Side-chain swaps in a minibinder against an archaeal HAD family phosphatase

The target was a HAD family phosphatase from a Candidatus Bathyarchaeota archaeon, possibly a single domain of the full protein. Its site was a helical surface with a hydrophobic patch bordered by charged residues, mostly lysines.

Target sequence: MFDMVIFDWDGTLADTQEVIVLAFQKVLRKVGCEVSDEFLERRIGIGAKNMFREALEIAKIRYDEEMINRLLEEKTKIHLMLTPKIRLFDGVTDLLEALRPLVKLALATMSNREVIEKTLREKGIKSYFNFVITADEVEKPKPDPEAFLKCAEAMRCKPEKCVVIEDSVFGVIAARRAGMKCIAIPSGFYSKSDLEKEKPDLIVDSIKEKNMILTYILGKEKPL

Starting binder, 64 residues: GPVRIASLTDDEKEAAAVALYDLPREGSGEARRAADDLLDDVFDNNDDVEIDDDVLDFLLEMSQ

On the target, the patch included Val19, Leu22, Ile78, Met81, Leu82 and Pro84, with Glu18, Lys26, Arg29, Lys30, Lys85, Lys118 and Glu122 around it. The binder faced it with helices 1 and 2. Every structure and binding outcome here was computed, and none was measured. Each mutant was built on and compared with the best design up to that point, called the parent.

1. This mutant had valine in place of Pro24, a residue in binder helix 1 with no lasting target contact. Versus the parent, it was probably a much stronger binder, and it became the new parent. Valine stayed clear of the target too. Proline lacks a backbone NH for helical hydrogen bonding, so replacing it may have steadied the helix that carried much of the interface.

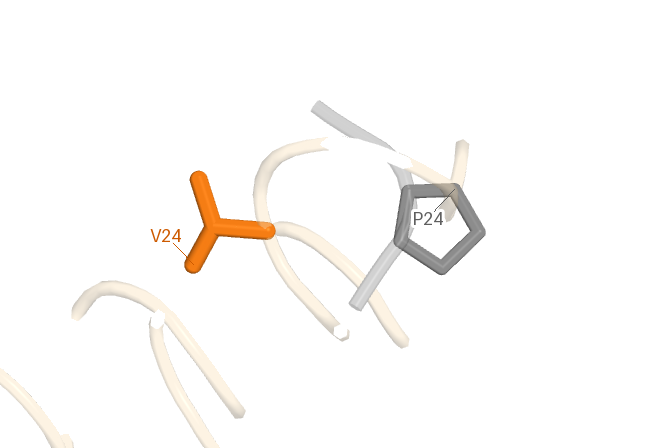
Valine in place of binder Pro24, with the old binder laid onto the new pose, the old side chain gray and the new one orange; target residues, blue in these close-ups, were too distant to draw. These views use one predicted model apiece and draw its polar contacts as dashes; a bond that most other predictions lack is treated as absent in the text.

2. Leucine went in place of Asp36, which formed salt bridges from binder helix 2 to target Lys26 and Arg29. According to the structural model, the swap greatly decreased binding, and it was dropped. Leucine held no target contact, although binder Asp44 picked up a salt bridge to Lys26. The likely cost was removing an acid that faced a positive part of the target.

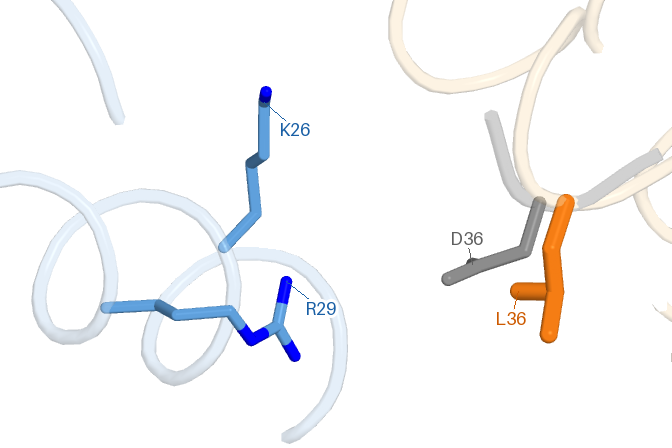
Leucine in place of binder Asp36, with target Lys26 and Arg29.

3. Valine went in place of Ala17, which rested against target Met81 from binder helix 1. Predicted affinity fell relative to the parent, so alanine stayed. Valine reached target Leu82 as well as Met81, but the added contact did not pay off. Its branched side chain may have been too bulky where the helix lay close to the target.

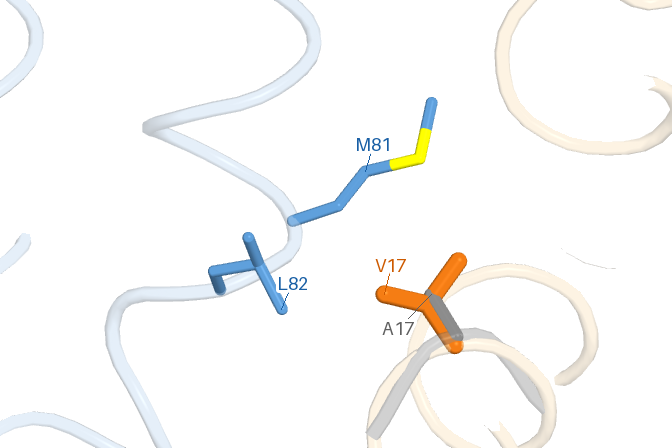
Valine in place of binder Ala17, with target Met81 and Leu82.

4. This mutant combined serine in place of Ala6 and aspartate in place of Ser7 in a loop, tyrosine in place of Glu50 in strand 2, and lysine in place of Leu60 in helix 3. None of these binder residues had steady target contacts. Versus the parent, the mutant was probably the stronger binder, and all four swaps were carried forward. The new residues also stayed off the target, and binder Asp40 lost a salt bridge to target Arg29. The contacts did not explain the gain, and no single swap could be credited.

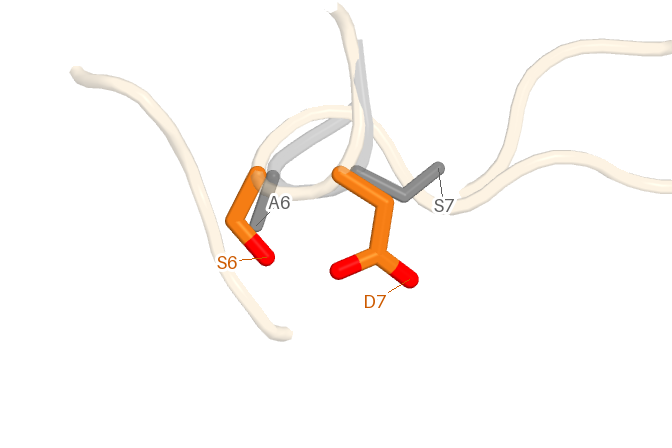
Serine in place of binder Ala6 and aspartate in place of Ser7, with no target residue near enough to draw.

5. Binder helix 1 received serine in place of Ala17 and arginine in place of Val18, and helix 2 received glutamate in place of Asp36 and isoleucine in place of Val42. On the target, Ala17 had touched Met81, Val18 had lain against Pro84 and Lys85, Asp36 had paired with Lys26, and Val42 had grazed Met81. According to the structural model, the set sharply decreased binding, and it was discarded. The binder could not be placed reliably, so there were no new contacts to interpret. Arginine beside target Lys85 might have been repelled, but any of the swaps could have contributed.

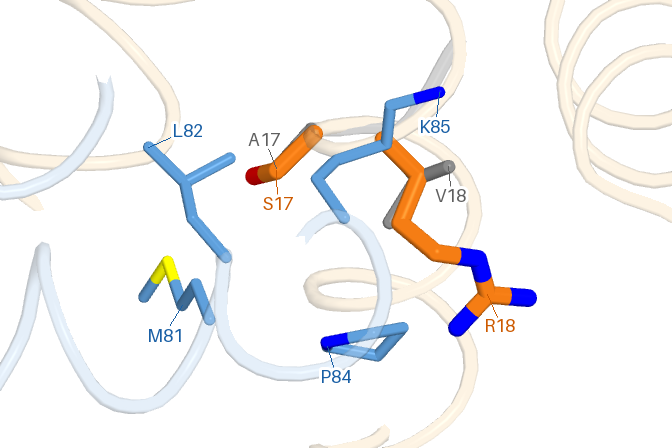
Arginine in place of binder Val18 and serine in place of Ala17, with target Met81, Leu82, Pro84 and Lys85.

6. Tyrosine went in place of binder Asp36, then salt-bridged to target Lys26. Predicted affinity decreased, and the parent was retained. Tyrosine only brushed target Arg29, while binder Tyr21 gained a hydrogen bond to target Glu18. As with leucine, a neutral side chain apparently could not make up for the missing charge pair.

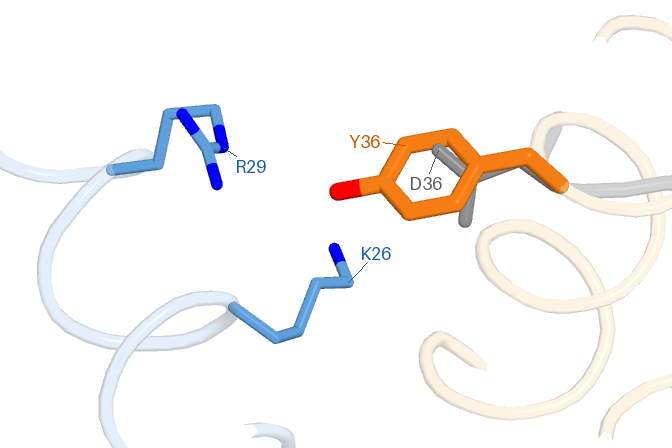
Tyrosine in place of binder Asp36, with target Lys26 and Arg29.

7. This mutant had arginine in place of binder Ala17, which touched target Met81, and isoleucine in place of Val18, which touched target Pro84 and Lys85. Versus the parent, it was probably a far weaker binder and was set aside. Arginine lay against Met81 and hydrogen-bonded to its backbone, and isoleucine kept valine's partners. Binder Asp36 and Leu39 gained contacts around target Lys26, but binder Glu14 lost its packing on Met81 and its salt bridge to target Lys118, while also moving away from the like-charged Glu122. That suggested added bulk had tilted the binder, though the two swaps were not separated.

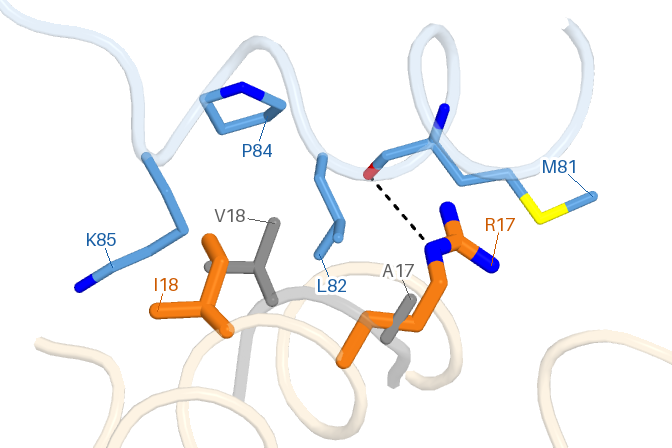
Isoleucine in place of binder Val18 and arginine in place of Ala17, with target Met81, Leu82, Pro84 and Lys85.

8. Phenylalanine went in place of binder Val18, which sat against target Pro84 and Lys85. According to the structural model, this greatly decreased binding, so valine stayed. The ring kept those partners, and binder Asp36 and Asp40 gained salt bridges to target Arg29. However, binder Ala17 came off target Met81, and binder Arg25 stopped packing against target Glu18. The ring probably propped helix 1 away from the surface.

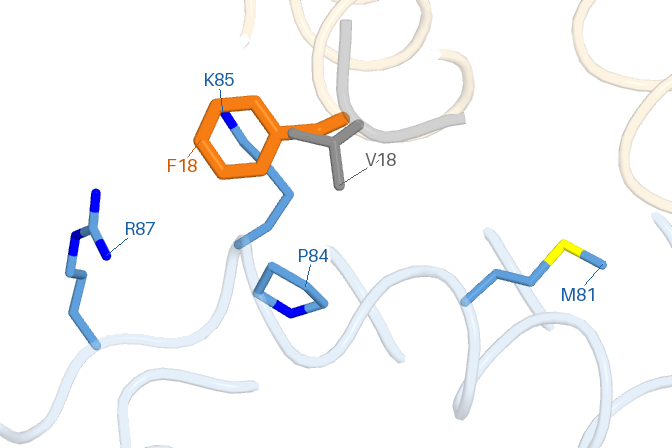
Phenylalanine in place of binder Val18, with target Met81, Pro84, Lys85 and Arg87.

9. Alanine went in place of Asp41 in binder helix 2, and arginine in place of Asp48 in a loop. Neither aspartate had a lasting target contact. Predicted affinity rose, and this mutant became the parent. The new side chains did not engage the target either. Alanine's preference for helices or reduced repulsion within a very acidic stretch of the binder may have helped, but neither swap was tested alone.

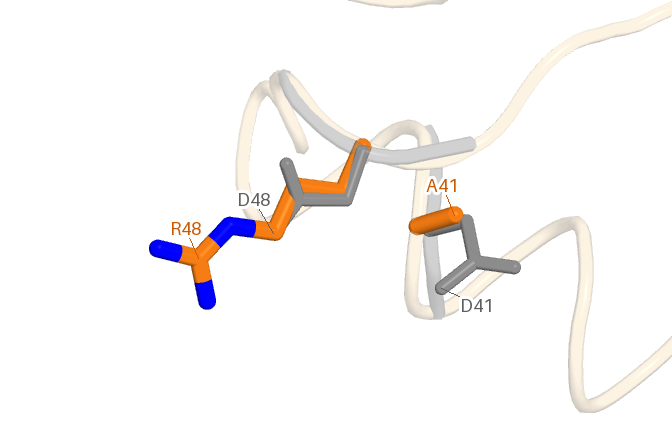
Alanine in place of binder Asp41 and arginine in place of Asp48, with no target residue in drawing range.

10. This mutant had phenylalanine in place of Tyr21 in binder helix 1 and valine in place of Phe43 in helix 2. Tyr21 had covered target Glu18, Val19, Leu22, Leu82 and Lys85, and Phe43 had covered Leu22, Lys26, Ile78, Met81 and Leu82. Versus the parent, it was probably the weaker binder and was not kept. Phe21 preserved tyrosine's partners, whereas Val43 reached only Ile78 and Met81. Binder Asp36 and Leu39 gained contacts with Lys26 as Asp40 stopped packing against it. Poorer coverage of the hydrophobic patch was a plausible cause, though the missing hydroxyl could also have mattered.

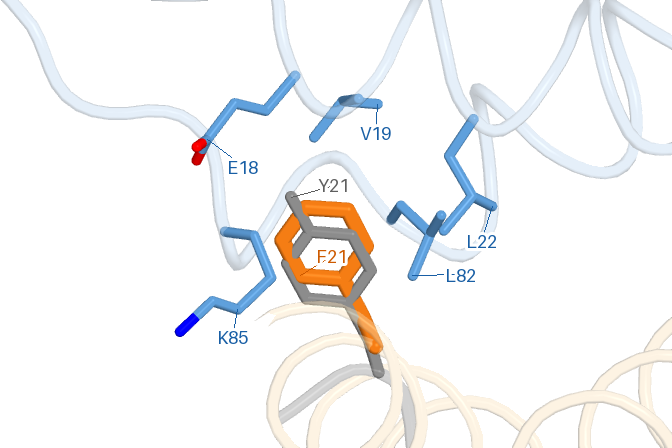
Phenylalanine in place of binder Tyr21, with target Glu18, Val19, Leu22, Leu82 and Lys85.

11. Serine went in place of both Pro2 in binder strand 1 and Asn45 in a loop, neither in steady contact with the target. According to the structural model, binding was essentially unaffected, and the parent stood. Both serines stayed off the target. Binder Lys13 came to rest against target Met81, with no evident benefit.

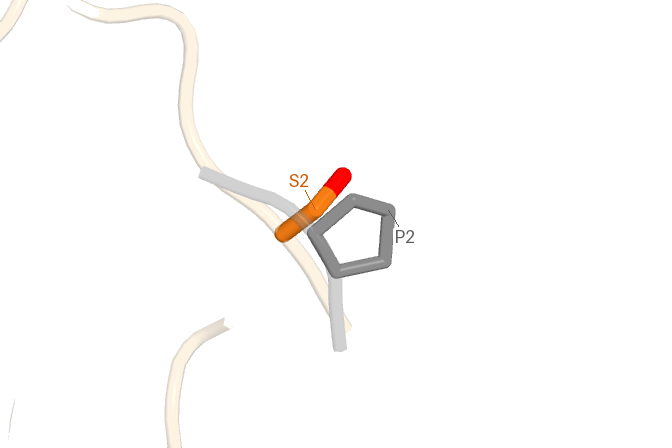
Serine in place of binder Pro2, with no target residue close enough to draw.

12. Asparagine went in place of binder Tyr21, whose ring spanned target Glu18, Val19, Leu22, Leu82 and Lys85. Predicted affinity fell, so tyrosine stayed. Asparagine touched only Lys85, to which it hydrogen-bonded, and binder Phe43 lost contact with Leu22. A small polar group apparently could not replace a ring lying over hydrophobic surface.

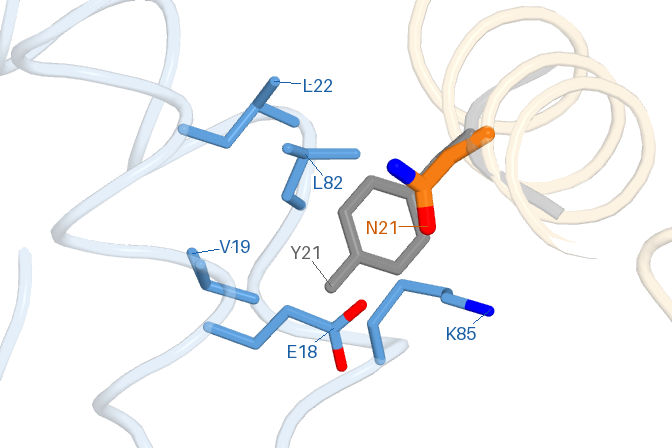
Asparagine in place of binder Tyr21, with target Glu18, Val19, Leu22, Leu82 and Lys85.

13. Serine in place of binder Pro2, which lay off the interface, was tried alone. Versus the parent, this was probably about as good a binder, and it was not adopted. Serine made no lasting target contact. Unlike Pro24, this proline was outside the binding helices, which may be why replacing it mattered little.

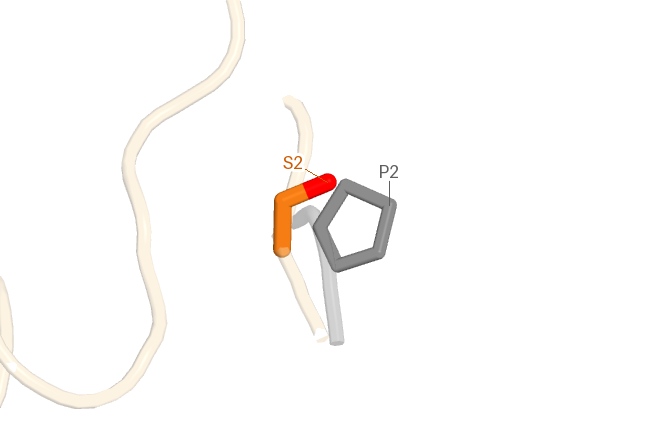
Serine in place of binder Pro2, with no target residue nearby to draw.

14. This mutant had glutamine in place of binder Ala17, which touched target Met81, and isoleucine in place of Leu39, which skimmed target Lys26 from helix 2. According to the structural model, the pair greatly decreased binding, and the parent was kept. No trustworthy bound arrangement emerged. Crowding at position 17 would have fit the earlier mutants, but a role for isoleucine could not be excluded.

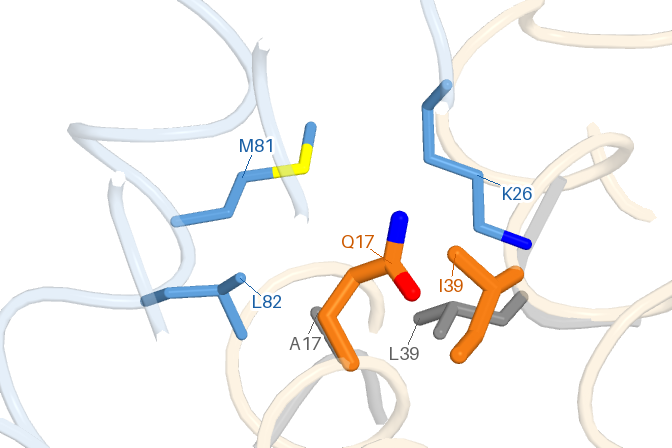
Glutamine in place of binder Ala17 and isoleucine in place of Leu39, with target Lys26, Met81 and Leu82.

15. Serine went in place of Asn45 and aspartate in place of Asn46, binder loop residues with no steady target contacts. Predicted affinity roughly matched the parent's, and the swaps were left behind. Neither new residue engaged the target, which probably explained the tolerance.

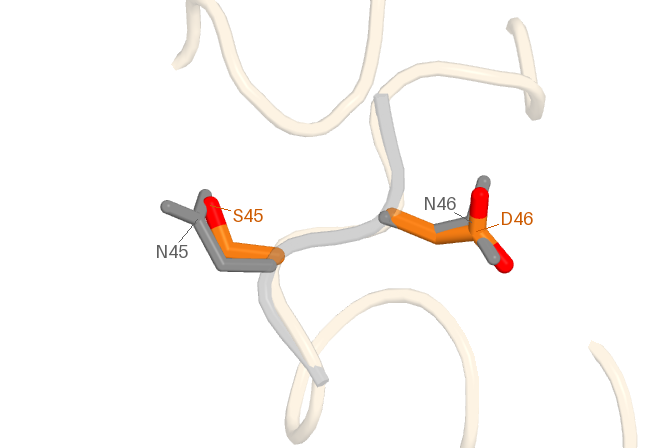
Serine in place of binder Asn45 and aspartate in place of Asn46, with no target residue near enough to show.

16. The binder received phenylalanine in place of Tyr21, alanine in place of both Glu26 (helix 1) and Arg33 (helix 2), and glutamate in place of Asp40 (helix 2). Tyr21 had covered the target from Glu18, Val19 and Leu22 across to Leu82 and Lys85. Asp40 had packed against target Lys26 and paired with it and Arg29, while Glu26 and Arg33 had no steady partners on the target. Versus the parent, this was probably the weaker binder, and it was dropped. Phe21 missed Val19, Glu40 kept only the Lys26 salt bridge, and the alanines stayed off the target. Either loss of contact could have hurt, as could an indirect effect of the alanines.

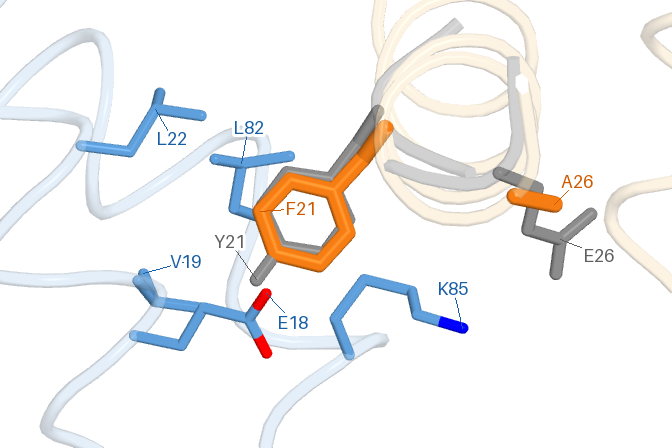
Phenylalanine in place of binder Tyr21 and alanine in place of Glu26, with target Glu18, Val19, Leu22, Leu82 and Lys85.

17. Methionine went in place of binder Ala17, next to target Met81. According to the structural model, it sharply decreased binding, so alanine remained. Methionine touched target Met81, Leu82 and Pro84, and binder Asp36 and Leu39 gained contacts with target Lys26. Binder Glu14, however, pulled away from target Met81, Lys118 and Glu122. This echoed the Arg17 mutant and suggested that a long side chain here levered part of helix 1 off the target.

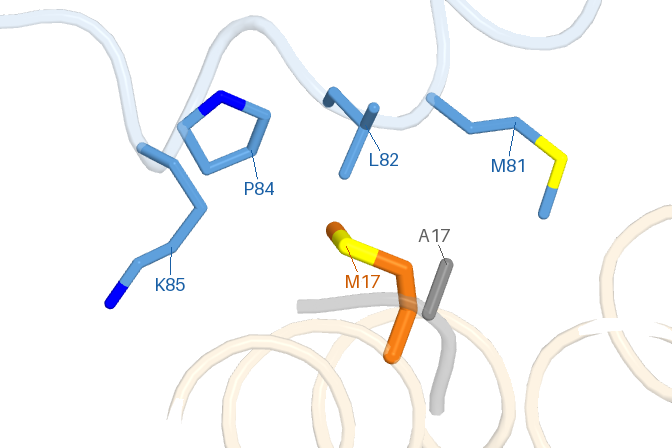
Methionine in place of binder Ala17, with target Met81, Leu82, Pro84 and Lys85.

The best design overall was mutant 9, which had a confidently modelled interface and was predicted to bind far better than the start. It carried Ser6, Asp7, Val24, Ala41, Arg48, Tyr50 and Lys60, none of them in steady contact with the target.

Final binder: GPVRISDLTDDEKEAAAVALYDLVREGSGEARRAADDLLDAVFDNNDRVYIDDDVLDFLKEMSQ

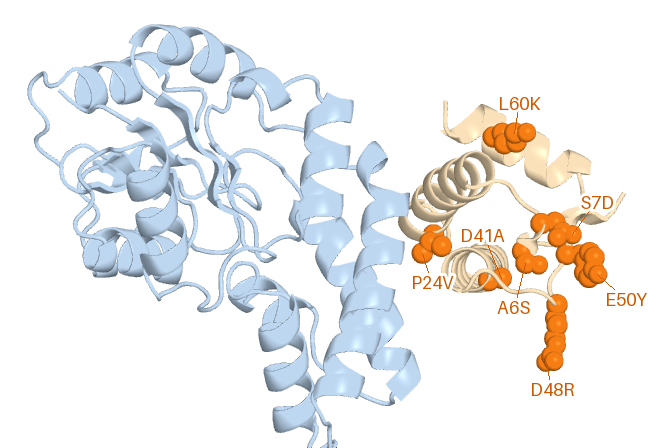
The final complex, with the target pale blue, the binder pale orange and side chains that differed from the start as orange spheres.

For this target, the predictions favored aromatic rings over the hydrophobic patch: binder Tyr21 across target Val19, Leu22 and Leu82, and binder Phe43 across Leu22, Ile78, Met81 and Leu82, although Phe43 was never changed alone. Beside the rings they favored compact side chains, with binder Ala17 against target Met81 and binder Val18 against Pro84 and Lys85.

Around the edge, they favored complementary charge, most clearly binder Asp36 facing target Lys26 and Arg29, with Asp40 alongside it. The final model also paired binder Glu14 with target Lys118, Asp22 with Lys85, Arg25 with Glu18 and Asp44 with Lys30, though those binder positions were never varied.

The changes to avoid, by these predictions, were extra bulk at binder positions 17 and 18, a small polar residue at 21, a neutral residue at 36 and proline at 24. Added contacts often accompanied weaker predicted binding, and every predicted gain came from leaving the contact residues alone and changing the binder around them.